The starting design is a 122-residue nanobody modelled against a DUF1652 domain-containing protein from Pseudomonas fluorescens, where it sits on a mostly helical surface.

Target: MFLSALELRNIVESSFLPKRCQCTLSPDLLMTVKVYSDGETDQVDLLKTGIDAKSLNGCREINDLIATLRSDMQDRASIQTLHPDRQAL

Starting nanobody: QVQLQESGGGLVQPGGSLRLSCSASGSTSRILAMGWYRQALGKQRELVANINLLGFTTYIDSVKGRFTISRDNAKNMVYLQMNSLKPEDTAVYFCNAITPKSDYSPGRYEYWGQGTQVTVSS

Numbering runs sequentially along each chain, not by an antibody scheme. In CDR2, N52, L53 and L54 gather around target I11, while F56 and T58 reach target R70. L32 in CDR1 rests on target N10 and I11. A target loop supplies L17 for I98 and R108 in CDR3, and P18 for framework L47.

All structures and binding changes here come from computation, not from the lab. Each step edits the best design so far, called the reference, and is compared with it.

The first step is D103I/P106W in CDR3, where D103 grazes target L6 and P106 has no consistent partner. Our model suggests that the pair hinders recognition of the target. No reliable pose emerges. Losing a charge and a rigid proline may unsettle the loop, but the two effects cannot be separated.

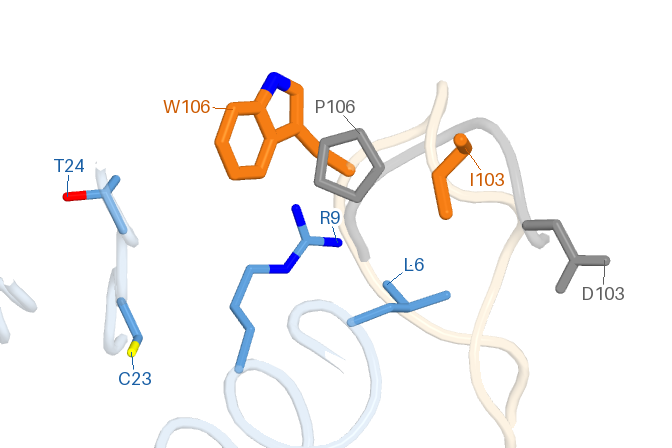
D103I/P106W near target L6, R9, C23 and T24, with old side chains gray, new ones orange and target residues blue. These views use one predicted model apiece and draw its polar contacts as dashes; the text follows the consensus of the predictions, so the two can differ.

Next comes L32R/N50Q. L32 lies against target N10 and I11, and N50 in CDR2 brushes target S14. The computed binding call is a loss. The model cannot place this variant with confidence. A charge beside the nonpolar target I11 is a plausible cause, though the longer glutamine may contribute.

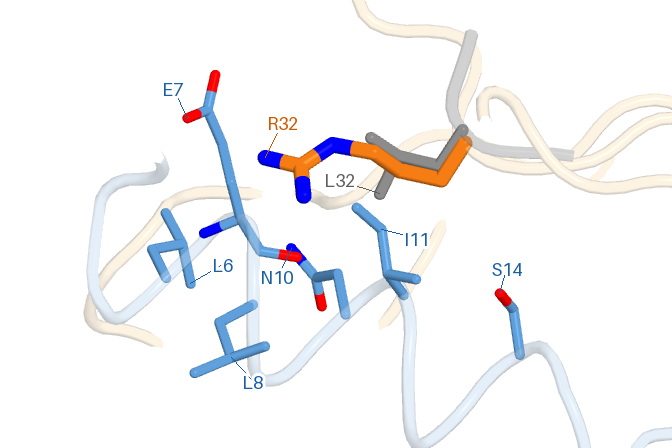
L32R, laid onto the earlier design's pose, with target E7, N10, I11 and S14.

G55V adds a branched side chain in CDR2, at a glycine that only skims target N63. Where this edit is made, predicted affinity slips. The pose becomes uncertain, perhaps because the loop needs a backbone shape that glycine adopts more easily than valine.

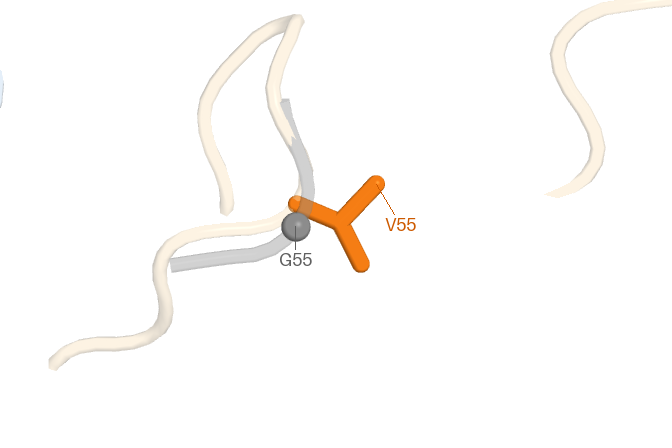
G55V, with no target residue close enough to draw.

F56Y/R108Y introduces two tyrosines. F56 covers target N63, I66, A67 and R70, and R108 leans on target L17. Our model suggests that the pair enhances recognition, and it becomes the reference. Y56 keeps the same partners, while Y108 adds target S14. Elsewhere, R30 forms a salt bridge with target E7, and G107 makes a backbone hydrogen bond to target N10. A ring at 108 may seat CDR3 better, but neither edit is isolated.

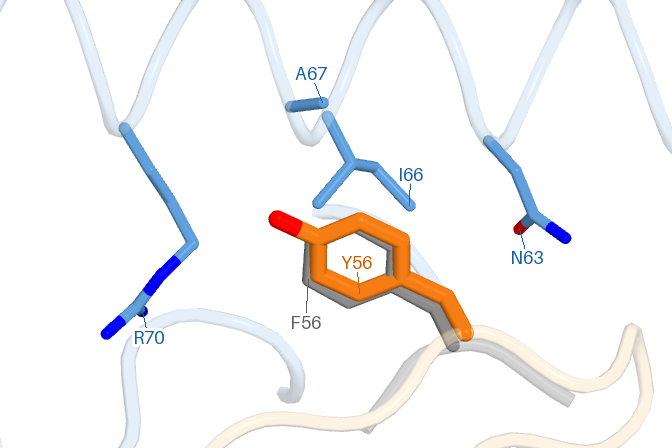
F56Y with target N63, I66, A67 and R70.

Y56H puts a smaller, more polar ring on that patch of target N63, I66, A67 and R70. The predicted binding call is a large loss. No dependable pose remains. Histidine probably covers the nonpolar target I66 and A67 less well than phenylalanine or tyrosine does.

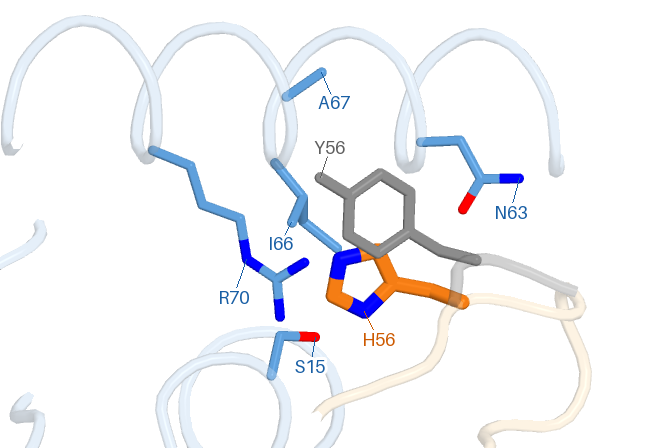
Y56H with target S15, N63, I66, A67 and R70.

G55A/G107S replaces two glycines, one just reaching target N63 and the other hydrogen-bonded through its backbone to target N10. With both edits, modelled affinity falls steeply and the placement is unresolved. The result fits the backbone constraint inferred from G55V, although either edit could be responsible.

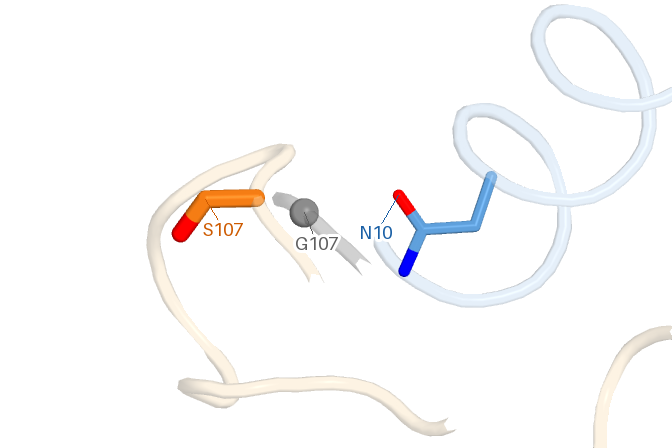
G107S with target N10.

R30L changes the CDR1 arginine that pairs with target E7. Our model suggests that it hinders recognition. The complex has no trustworthy pose. Leucine cannot pair with a carboxylate, so the salt bridge probably helps hold this arrangement.

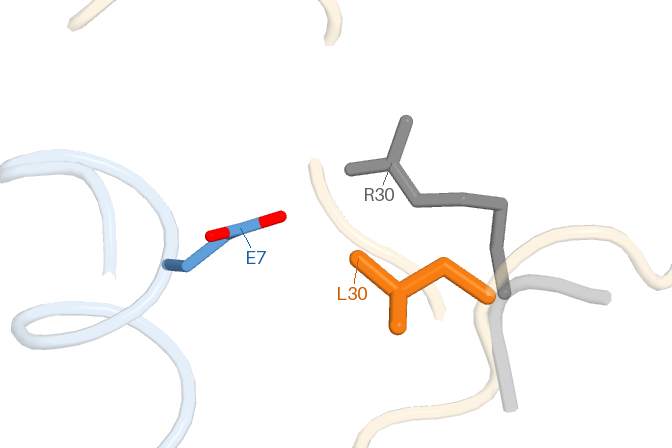
R30L with target E7.

I98G removes a CDR3 side chain that now rests on target S14. The computed call is a loss. G98 has no stable contact and the binder shifts. L47 gains target L17 and P100 gains target N10, but T58 leaves target R70 and G107 loses its hydrogen bond. Isoleucine seems to brace the binder in position.

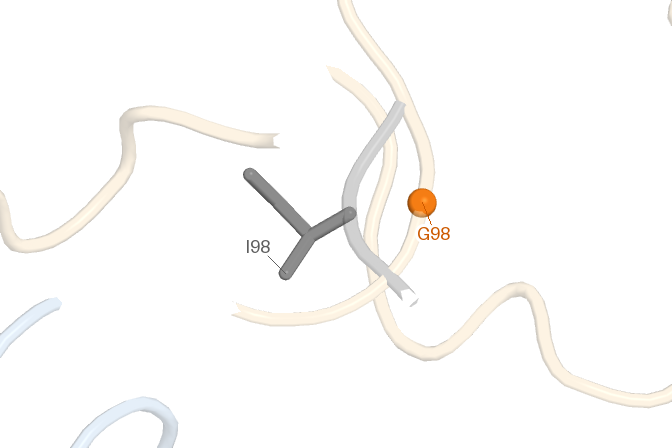
I98G, with the old binder laid onto the new pose and no target residue close enough to draw.

L54V shortens a CDR2 residue that touches target C59 and I62 and makes a backbone hydrogen bond to target N63. Here predicted affinity drops sharply. The model finds no convincing pose. Valine likely reaches too little of this hydrophobic patch, and its branching near the backbone may strain the loop.

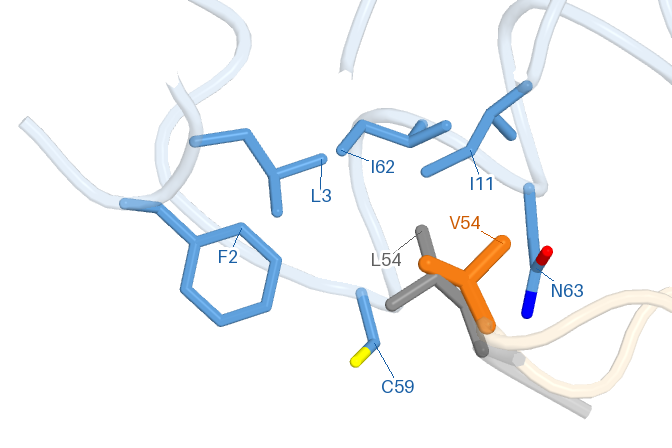
L54V with target F2, L3, I11, C59, I62 and N63.

S105V alters a CDR3 serine in glancing contact with target L6. Our model suggests that it has little effect on recognition, and the reference stands. Valine is just as peripheral, so its hydrophobic surface apparently goes unused. The R30 salt bridge and the contact between L32 and target I11 disappear, which cautions against treating either as indispensable.

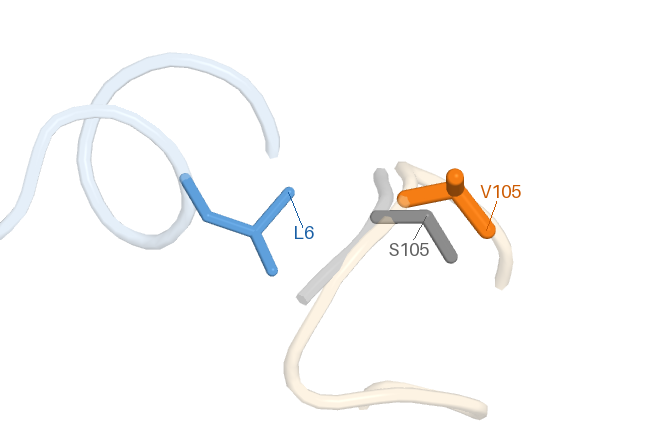
S105V with target L6.

L54F places an aromatic ring where leucine meets target C59, I62 and N63. The predicted call is a large gain, and this variant becomes the reference. F54 keeps those contacts, including the backbone hydrogen bond, and extends to target M1, L3 and I11, though Y108 lets go of target L17. Together with L54V, this points to a roomy hydrophobic site that rewards being filled.

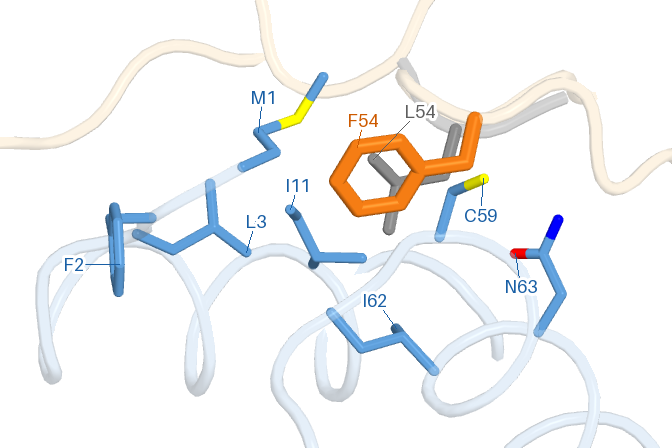
L54F with target M1, F2, L3, I11, C59, I62 and N63.

L32I/Y108R changes the branching at 32 and restores the original arginine at 108. In the reference, L32 touches target E7, N10 and I11, and Y108 touches target N10 and S14. With this pair, expected affinity slips. I32 misses target E7, and R108 returns to target L17. L47 also loses target P18, and I98 loses target S14. Thinner coverage of the helix may explain the result, but neither edit can be singled out.

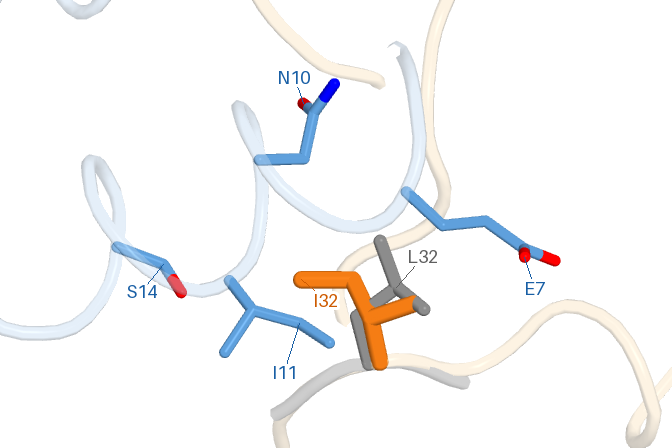
L32I with target E7, N10, I11 and S14.

Y56R sets a flexible, charged chain in place of the ring lying across target N63, I66, A67 and R70. Our model suggests that it severely hinders recognition. No pose is well supported. Repulsion from target R70 may add to the loss of the broad ring face that histidine also fails to replace.

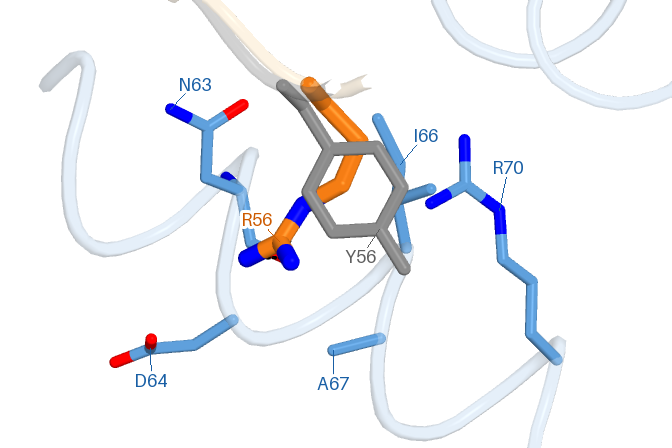
Y56R with target N63, D64, I66, A67 and R70.

A33L enlarges a CDR1 residue that scarcely reaches target S14. The computed call is essentially no change, so the edit is not kept. L33 reaches target L17 and L32 gains target S14, while N50 hydrogen-bonds to the backbone of target L17 and N52 to target S15. However, L32 loses target E7, and both L32 and N52 lose target I11. The gains and losses appear to cancel.

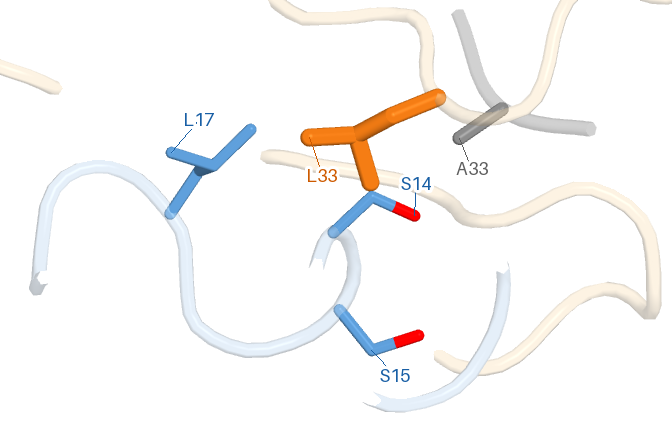
A33L with target S14, S15 and L17.

L53S/Y108S substitutes serine for a CDR2 leucine on target I11 and for the tyrosine on target N10 and S14. Where both edits are made, predicted affinity plunges. The binder can no longer be placed reliably. Both remove substantial packing surface, the likely cause, though their shares are unknown.

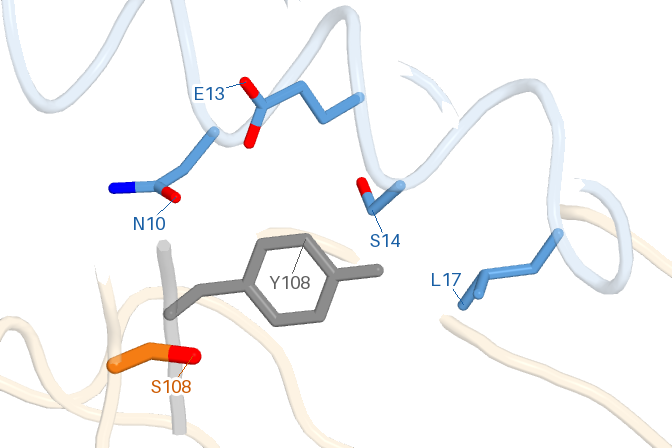
Y108S with target N10, E13, S14 and L17.

T99V/P100L edits neighbors in CDR3. T99 has no lasting target contact, and P100 sits against target L6 and E7. Our model suggests that the pair greatly hinders recognition. V99 still has no partner, and L100 contacts target N10 instead. Y108 regains target L17, but L32 loses target E7 and N52 loses target I11. Proline may hold the loop in a useful shape, although an indirect effect of V99 is possible.

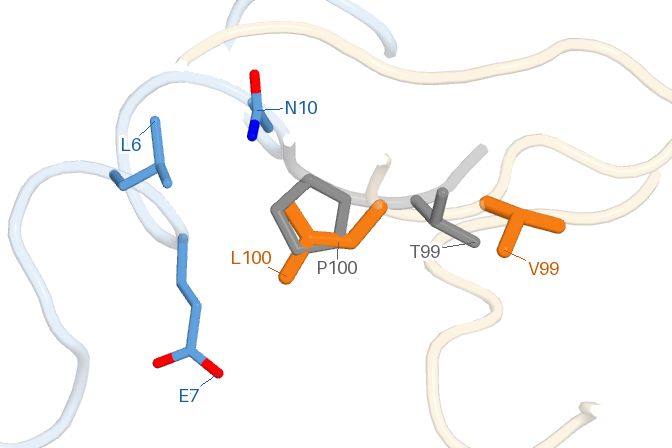
T99V/P100L with target L6, E7 and N10.

L32H brings a polar ring to the leucine's site on target E7, N10 and I11. The predicted binding call is a loss. H32 keeps those partners and adds a hydrogen bond to target N10, and F54 gains target F2. Yet N52 loses target I11, I98 loses target S14 and P100 loses target L6. The new bond apparently does not make up for the disturbed packing.

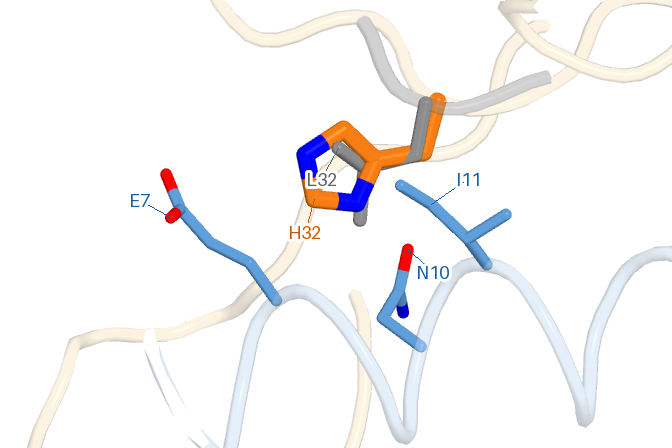
L32H with target E7, N10 and I11.

The best design overall carries L54F/F56Y/R108Y. Its predicted binding is far better than that of the start, though the modelled interface is only moderately confident.

Final nanobody: QVQLQESGGGLVQPGGSLRLSCSASGSTSRILAMGWYRQALGKQRELVANINLFGYTTYIDSVKGRFTISRDNAKNMVYLQMNSLKPEDTAVYFCNAITPKSDYSPGYYEYWGQGTQVTVSS

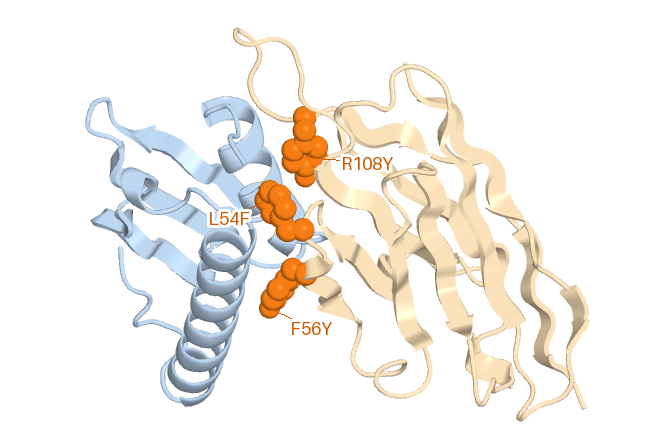
The whole final complex, with the target pale blue, the binder pale orange and side chains that differ from the start as orange spheres.

For this target, the predictions favor large hydrophobic and aromatic side chains in CDR2. The clearest preference is phenylalanine at binder position 54, against target M1, L3, I11, C59 and I62. Position 56 suits a six-membered aromatic ring across target N63, I66, A67 and R70, with tyrosine's advantage over phenylalanine unproven. Along the target helix from L6 to S14, the predictions favor arginine at 30, leucine at 32 and isoleucine at 98. L53, P100, G107 and Y108 also look worth keeping, although that evidence comes only from paired edits.

They argue against shortening 54, stripping the side chain from 98, putting histidine or arginine at 32 or 56, and replacing G55. Leucine at 33 and valine at 105 are tolerated without predicted benefit, and extra hydrogen bonds bring no computed gain when they cost existing packing.